Client: The target is the probable Fe(2+)-trafficking protein: MTKVFCKKYHQELDAIPFQPLPGELGKKIHNEISNKAWQAWLAHQTILINEYRLNLIEPKAKEFLKEEMYKFLFEGKEEKPEQFSEI

The starting nanobody, numbered sequentially along its chain, is: QVQLVESGGGLVQAGGSLRLSCAASGSIDEDGYFGWYRQAPGKQRELVAAINHEGTPAYADSVKGRFTISRDNAKNTVYLQMNSLKPGDTAVYYCNLLDTLDFLFFSYWGQGTQVTVSS

Predicted structure:
């Protein structure tokens, strides 16, 4: 596995195995975010969907989740990645 | 709504081989990818191998050359061929599917299958 310097955990960790999104945001995530941090986001996304009862066909729900993803990965919000990686 | 069921785990002597299977049921977009993770007692779960929708594999350094991931899209099944097994490969192995719709991500996990490698 390729290593990246993870912007969320501030250490060198294994990269996400494949670029997770197309385009420049996907490239940024792939280059700057570890698989560990990405798994933590996936668990957090599920929590947000359930807590806010998001209707995933609505554009506002998709925009909210995209904004929360960026904040979670790049803006210093601490999470509990080990507790949610099992889901 | 995807369910993943692993099989093929067991007890094997060092140097032996096992083949794990992960059968997926339900609707799967063709853009998702599968992964095998493993977790030994007292350790964090780690990615072992992944395979994308095009059949491109990725491997952890600790298993390169010994493990081979493959997928059969007609059966919605992913396999992990494990050769030259070592006691350090002992763990519960979990199948994961990451399915993507737009930028939404749906992660599914199996219940795990135990692999035990004795010396």
């Amino acid at each position: 596995m390729t290593k990246v310097f993870c912007k969320k955990y501030h250490q060198e960790l294994d990269a996400i195995p494949f670029q997770p999104l197309p385009g420049e945001l996907g490239k940024k995530i792939h280059n700057e975010i570890s698989n560990k941090a990405w798994q933590a986001w996936l668990a957090h996304q599920t929590i947000l969907i359930n807590e806010y009862r998001l209707n995933l066909i609505e554009p506002k729900a998709k925009e909210f989740l995209k904004e929360e993803m960026y904040k979670f990965l790049f803006e210093g919000k601490e999470e509990k990645p080990e507790q949610f990686s099992e889901i | 709504q995807v369910q993943l069921v692993e099989s093929g785990g067991g007890l094997v002597q060092a140097g032996g081989s096992l083949r794990l299977s992960c059968a997926a049921s339900g609707s799967i977009d063709e853009d998702g990818y599968f992964g095998w993770y493993r977790q030994a007692p007292g350790k964090q779960r780690e990615l072992v191998a992944a395979i994308n929708h095009e059949g491109t594999p990725a491997y952890a350094d600790s298993v390169k050359g010994r493990f081979t991931i493959s997928r059969d899209n007609a059966k919605n099944t992913v396999y992990l061929q494990m050769n030259s097994l070592k006691p350090g490969d002992t763990a519960v192995y979990y199948c994961n599917l990451l399915d993507t719709l737009d930028f939404l991500f749906f992660s599914y996990w199996g219940q795990g299958t135990q692999v035990t490698v004795s010396s």

Consultant: All structures and outcomes here are computed predictions, not assay measurements.

Client: Tyr33Leu with Phe105Asn in the binder would impair recognition of the target. True?

Consultant: True, predicted recognition suffers. In CDR1, Tyr33 rests against target Pro17 and Phe18, whereas leucine only grazes Phe18. In CDR3, Asn105 keeps the backbone hydrogen bond to target Gln45 but loses packing against it and Leu21. Either mutation could be responsible. The starting design remains the incumbent, our best so far.

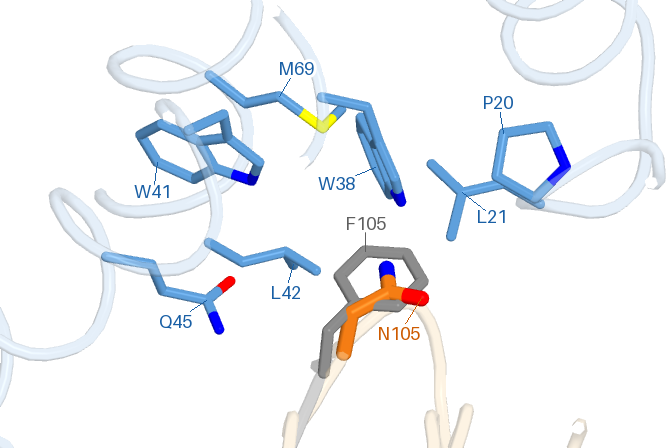
Phe105Asn near target Leu21, Trp38 and Gln45, with the old side chain gray, the new orange and target residues blue. Each close-up shows one of several predicted models, with close polar atoms joined by dashes; the text goes by what most predictions agree on, which may be fewer bonds.

Client: Does Leu98Phe make a better or a worse binder?

Consultant: Neither; predicted binding stays comparable. This CDR3 leucine touches target Leu42, and phenylalanine also reaches Pro20 and Trp38. Extra packing alone apparently adds little, so leucine stays.

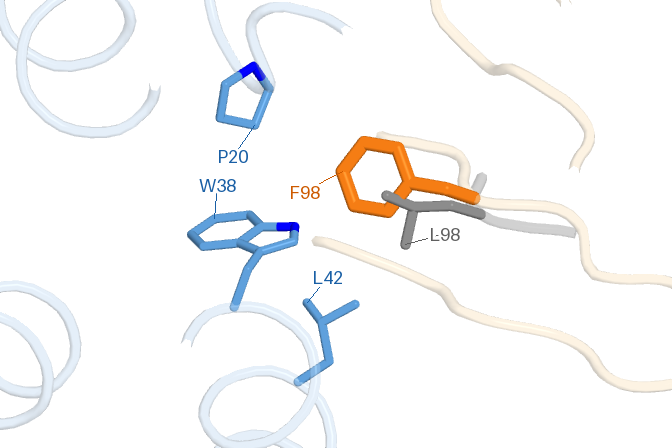
Leu98Phe beside target Pro20, Trp38 and Leu42.

Client: Is the effect of Phe103Tyr with Ser107Asn on affinity positive, negative or null?

Consultant: Positive, as modelled, and both CDR3 mutations carry forward. Tyr103 keeps phenylalanine's contacts with target Leu21 and Lys66. Where serine only brushes target Leu42, the longer Asn107 settles against it and hydrogen-bonds to Gln39. That amide plausibly helps, though neither mutation is isolated.

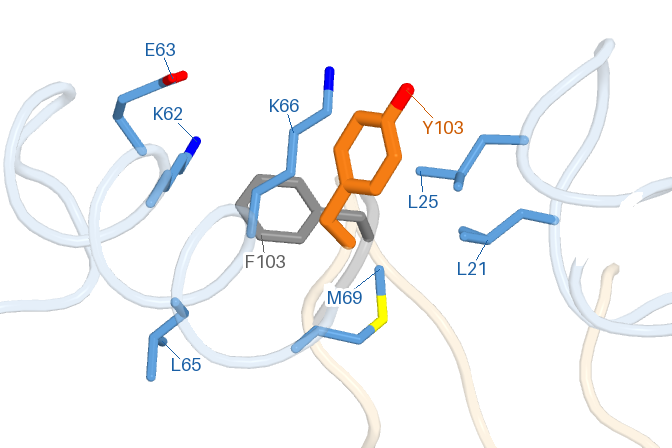
Phe103Tyr near target Leu21, Lys62 and Lys66.

Client: Any binding penalty from Thr56Asp, Ala58Lys, Leu98Gln and Leu104Val?

Consultant: None predicted, and no bonus either. In CDR2, Asp56 loosens contact with target Phe18, while Lys58 retains it, reaches Met1 and bonds to Pro17's backbone. Gln98 adds a hydrogen bond to target Trp38, and Val104 still meets target Leu56. Binder Gln44 loses its bond to target Lys36. Gains and losses may cancel; the incumbent stands.

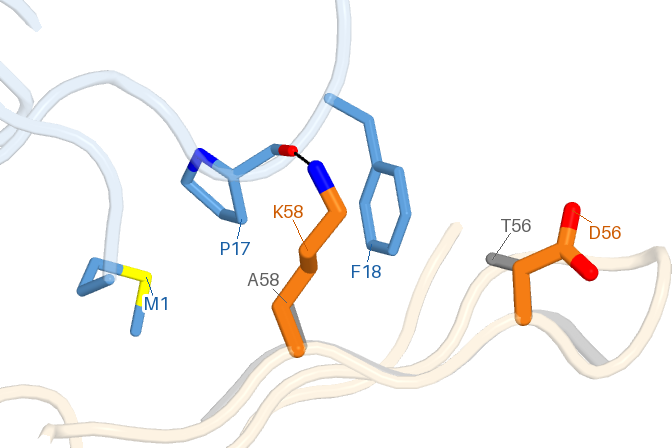
Ala58Lys and Thr56Asp beside target Met1, Pro17 and Phe18.

Client: Would Ile51Ala, Tyr59His, Asp102Gln and Phe105Leu strengthen the binder's grip?

Consultant: No, the modelled grip weakens, so none is kept. Neutral Gln102 forfeits aspartate's salt bridge to target Lys62, and Leu105 loses packing against target Gln45 and Met69. Binder position 51 remains marginal, and His59 preserves the backbone pairing with target Met1. The lost charge is a plausible cause, but unproven.

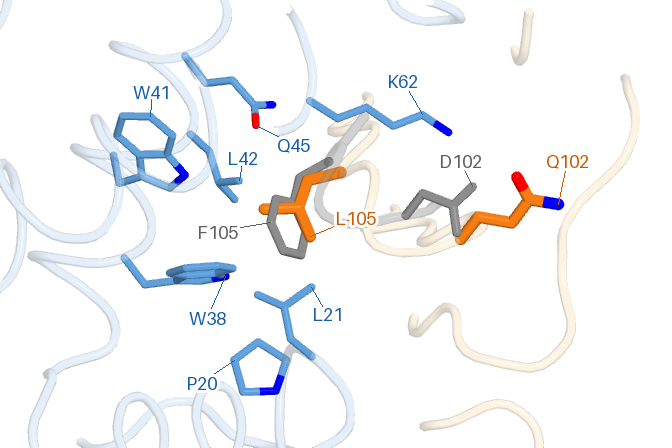
Phe105Leu and Asp102Gln near target Trp38, Gln45 and Lys62.

Client: Categorise Tyr33Phe, Tyr103Pro, Phe105Val and Asn107His together: affinity-enhancing, affinity-reducing or affinity-neutral.

Consultant: Affinity-reducing, by prediction. Phe33 preserves tyrosine's packing, but Pro103 trades target Leu21 and Lys66 for Lys62. The small Val105 no longer reaches target Leu42 or Met69, and His107 drops the bond to target Gln39. CDR3 probably fits less well, and the candidate is set aside.

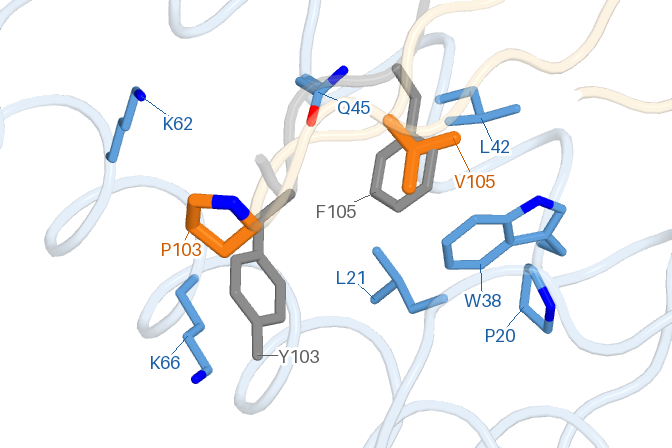
Phe105Val and Tyr103Pro near target Leu21, Trp38 and Lys62.

Client: Leu98Tyr would impair recognition. True?

Consultant: Not true; predicted recognition improves, and Tyr98 joins the incumbent. Beyond leucine's contact with target Leu42, it lies against Pro20 and Trp38 and hydrogen-bonds to Pro20's backbone. Phenylalanine reaches the same residues without benefit, which suggests the hydroxyl matters, pairing with a backbone carbonyl beside a nonpolar patch.

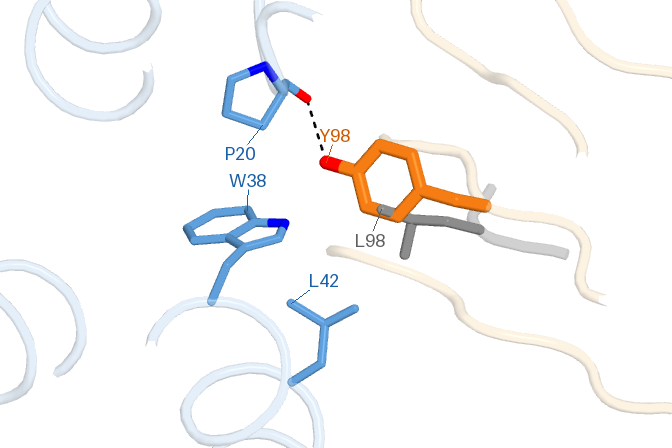
Leu98Tyr beside target Pro20, Trp38 and Leu42.

Client: Is the binder better or worse with Ala58Gly, Tyr103Arg, Leu104Gln and Asn107Thr?

Consultant: Far worse in predicted binding, so the incumbent holds. Gly58 loses target Phe18, Gln104 exchanges hydrophobic contact with target Leu56 for glancing touches, and Thr107 lacks the bond to target Gln39. Arg103 leaves target Leu21 and Lys66 for Pro22, perhaps repelled by nearby lysines. No single loss can take the blame.

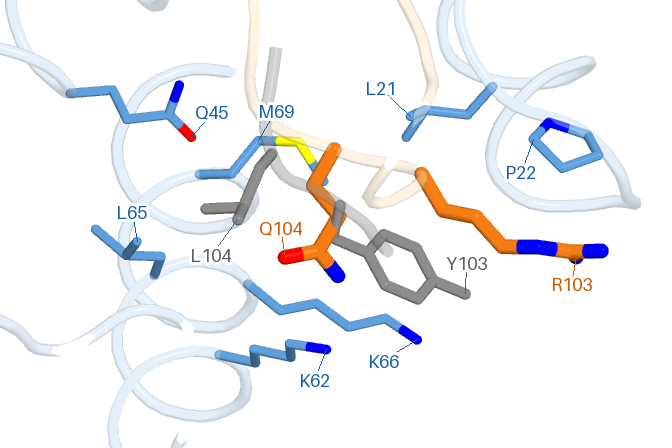
Tyr103Arg and Leu104Gln near target Pro22, Lys62 and Lys66.

Client: Is Ala58Leu positive, negative or null for affinity?

Consultant: Strongly negative, as computed, so alanine stays. Leucine touches target Met1 and Pro17 instead of Phe18, and binder Asp31 loses target Pro22. These contacts hardly explain so large a drop. Leucine's branching may fit poorly; size alone seems insufficient, since an earlier candidate tolerates lysine.

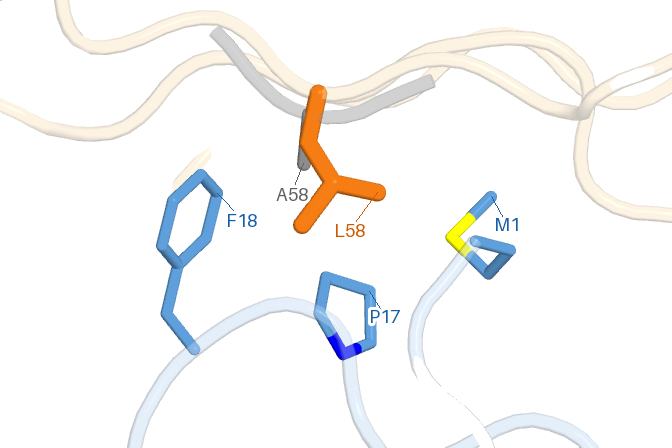
Ala58Leu beside target Met1, Pro17 and Phe18.

Client: Any binding penalty from Pro57Thr?

Consultant: None expected, nor any bonus. Both residues merely skim target Phe18, so this CDR2 position seems peripheral. The incumbent is unchanged.

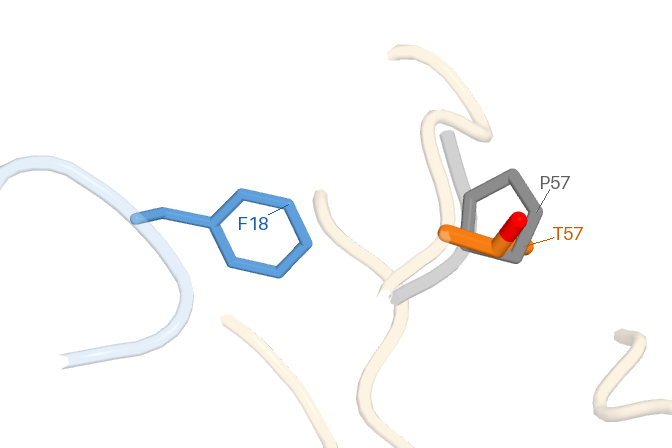
Pro57Thr near target Phe18.

Client: Would Asp29Ser, Pro57Thr, Leu101Asp and Phe105Gln strengthen the grip?

Consultant: Yes, predicted binding strengthens, and all four carry forward. Gln105 gives up target Met69 but still fits against Leu21, Trp38, Leu42 and Gln45, and replaces packing against Trp41 with a hydrogen bond. Binder Tyr103 gains a bond to target Pro22's backbone, while binder Ala58 loses target Phe18. Binder positions 29 and 101 make no lasting contact before or after, and 57 stays peripheral. CDR3 may sit better, but the credit belongs to the group.

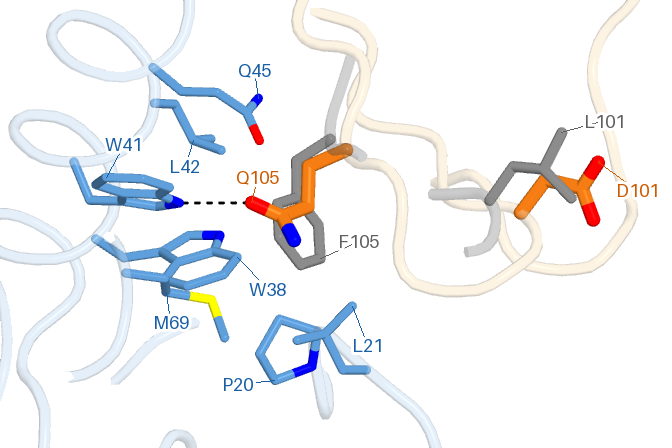
Phe105Gln and Leu101Asp, with target Trp38, Trp41 and Gln45.

Client: How would you categorise Gln105Leu: enhancing, reducing or neutral?

Consultant: Affinity-neutral in the predictions, so glutamine stays. Leucine keeps the same packing and the backbone bond to target Gln45. The bond to target Trp41 disappears, as does binder Tyr103's to target Pro22, suggesting neither is essential.

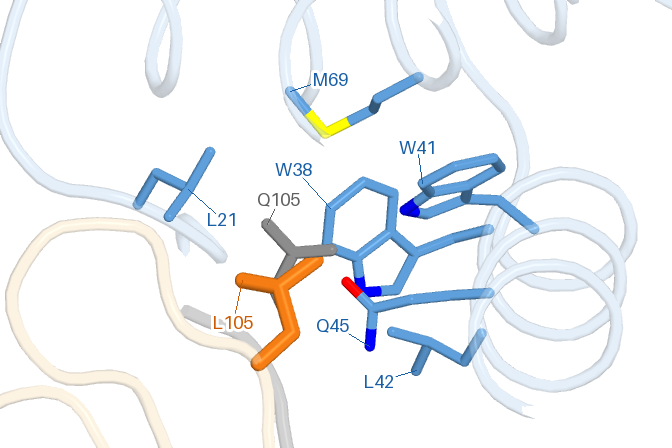
Gln105Leu among target Trp38, Trp41, Leu42 and Gln45.

Client: Tyr98Gln with Gln105Phe would impair recognition. True?

Consultant: True, modelled recognition is impaired, and neither is kept. Gln98 bonds to target Trp38 but surrenders the ring's packing there and both interactions with Pro20. Phe105 regains target Met69 and loses the Trp41 bond. Given tyrosine's earlier benefit, its removal is the likelier cause.

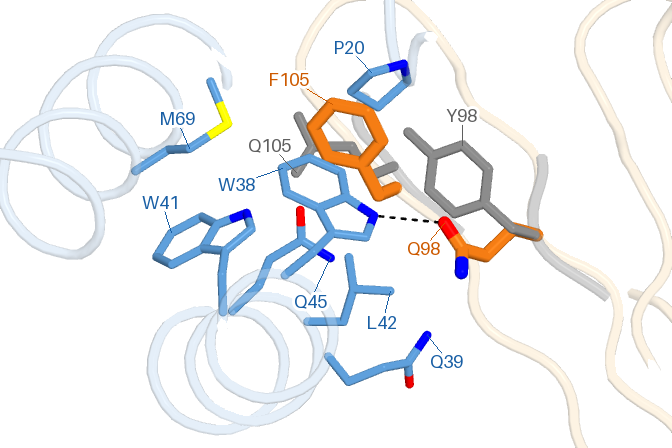
Gln105Phe and Tyr98Gln near target Pro20, Trp38 and Trp41.

Client: Does Thr100Leu give a better or a worse binder?

Consultant: Neither; expected binding is comparable. Either side chain at this CDR3 position meets target Leu21. Leucine finds no new partner and its neighbours shed some contacts, so the added bulk apparently offers nothing. Threonine stays.

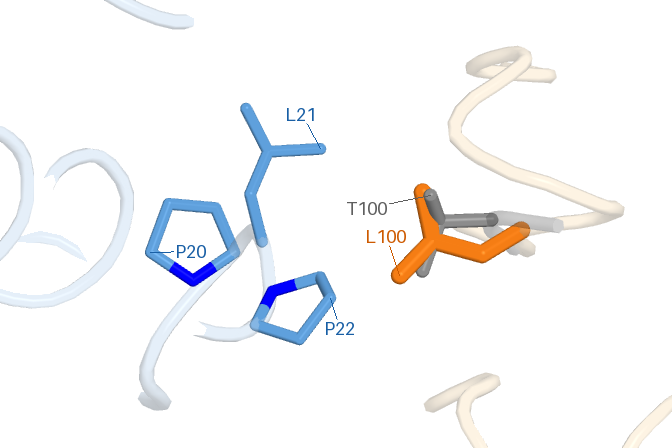
Thr100Leu beside target Pro20, Leu21 and Pro22.

Client: Is the effect of Ala50Phe positive, negative or null?

Consultant: Sharply negative for predicted affinity. Like alanine, phenylalanine here in CDR2 touches target Pro17 and Phe18. However, binder Tyr33 loses that proline, and binder Asn52 and Thr56 lose target Phe18, although binder Tyr98 gains it. The big ring probably crowds a snug site, so alanine remains.

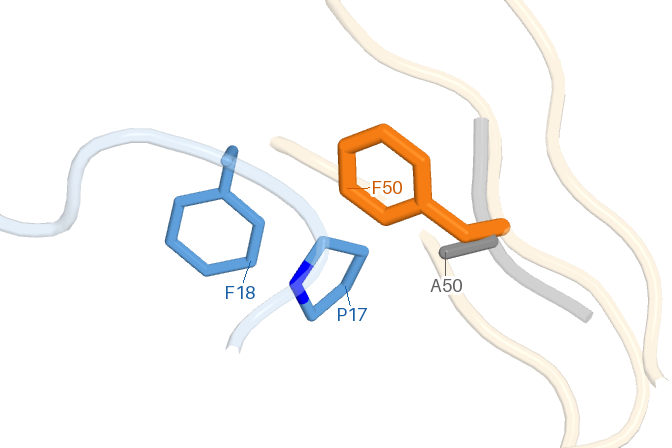
Ala50Phe against target Pro17 and Phe18.

Client: Any penalty from Thr56Phe?

Consultant: No computed penalty, and no bonus. Threonine sits against target Phe18, whereas the ring scarcely reaches it, suggesting this contact is dispensable. The incumbent stands.

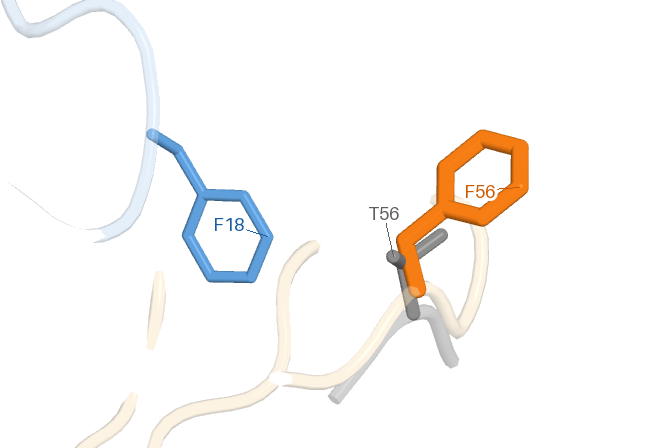
Thr56Phe near target Phe18.

Client: Would Thr56Ser, Tyr103Phe, Leu104Ile and Gln105Phe tighten the grip?

Consultant: No, predicted binding stays roughly where it is. Both phenylalanines reach target Met69, but the hydrogen bonds to target Pro22 and Trp41 vanish. Ser56 only grazes target Phe18, and Ile104 keeps target Leu56 without Lys62. Nonpolar packing may offset the losses; the incumbent remains.

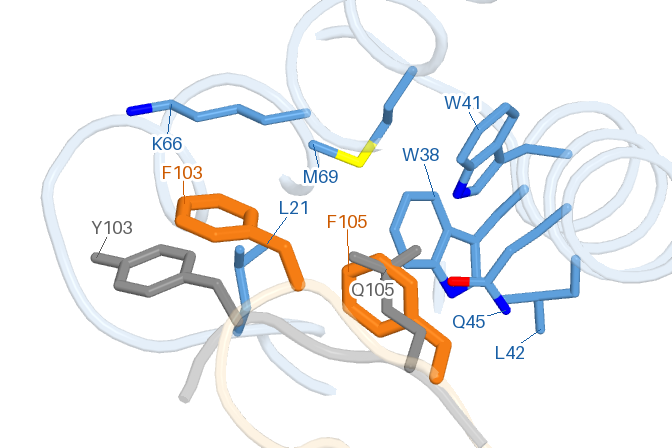
Gln105Phe and Tyr103Phe near target Leu21, Trp41 and Met69.

Client: Which design is best overall?

Consultant: The one carrying Asp29Ser, Pro57Thr, Leu98Tyr, Leu101Asp, Phe103Tyr, Phe105Gln and Ser107Asn. It is predicted to bind far better than the start, with a confidently modelled interface: QVQLVESGGGLVQAGGSLRLSCAASGSISEDGYFGWYRQAPGKQRELVAAINHEGTTAYADSVKGRFTISRDNAKNTVYLQMNSLKPGDTAVYYCNLYDTDDYLQFNYWGQGTQVTVSS

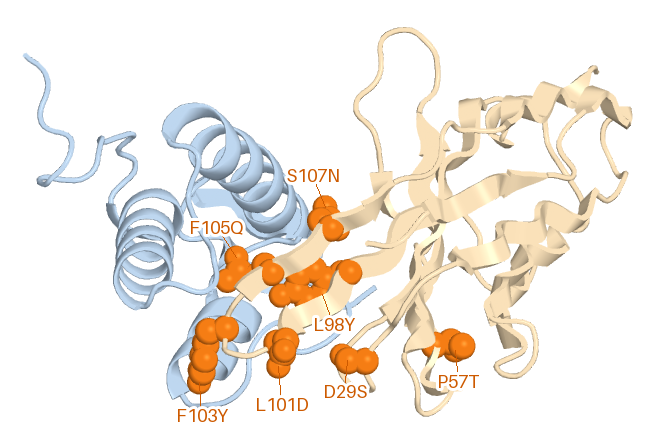
The final complex, with the target pale blue, the binder pale orange and mutated side chains as orange spheres.

Client: What does this target want from a binder?

Consultant: Around target Pro17 and Phe18, the predictions favor a close fit, with the binder's aromatic Tyr33 and small alanines at 50 and 58. Binder Tyr59 and Asp61 hold target Met1's backbone, while framework Tyr37 bonds to target Asn35 and Gln39.

In CDR3, they most clearly favor Tyr98, which combines ring packing with a bond to target Pro20. Evidence from grouped mutations supports an acidic 102 facing target Lys62, an aromatic 103 against target Leu21, an aliphatic 104 against target Leu56, and Asn107 bonding to target Gln39. Binder position 105 accepts glutamine or leucine, and apparently phenylalanine, beside target Trp38 and Leu42.

They argue against phenylalanine at binder position 50 and leucine at 58 and, less certainly, against short side chains at 105 or removing the ring at 103.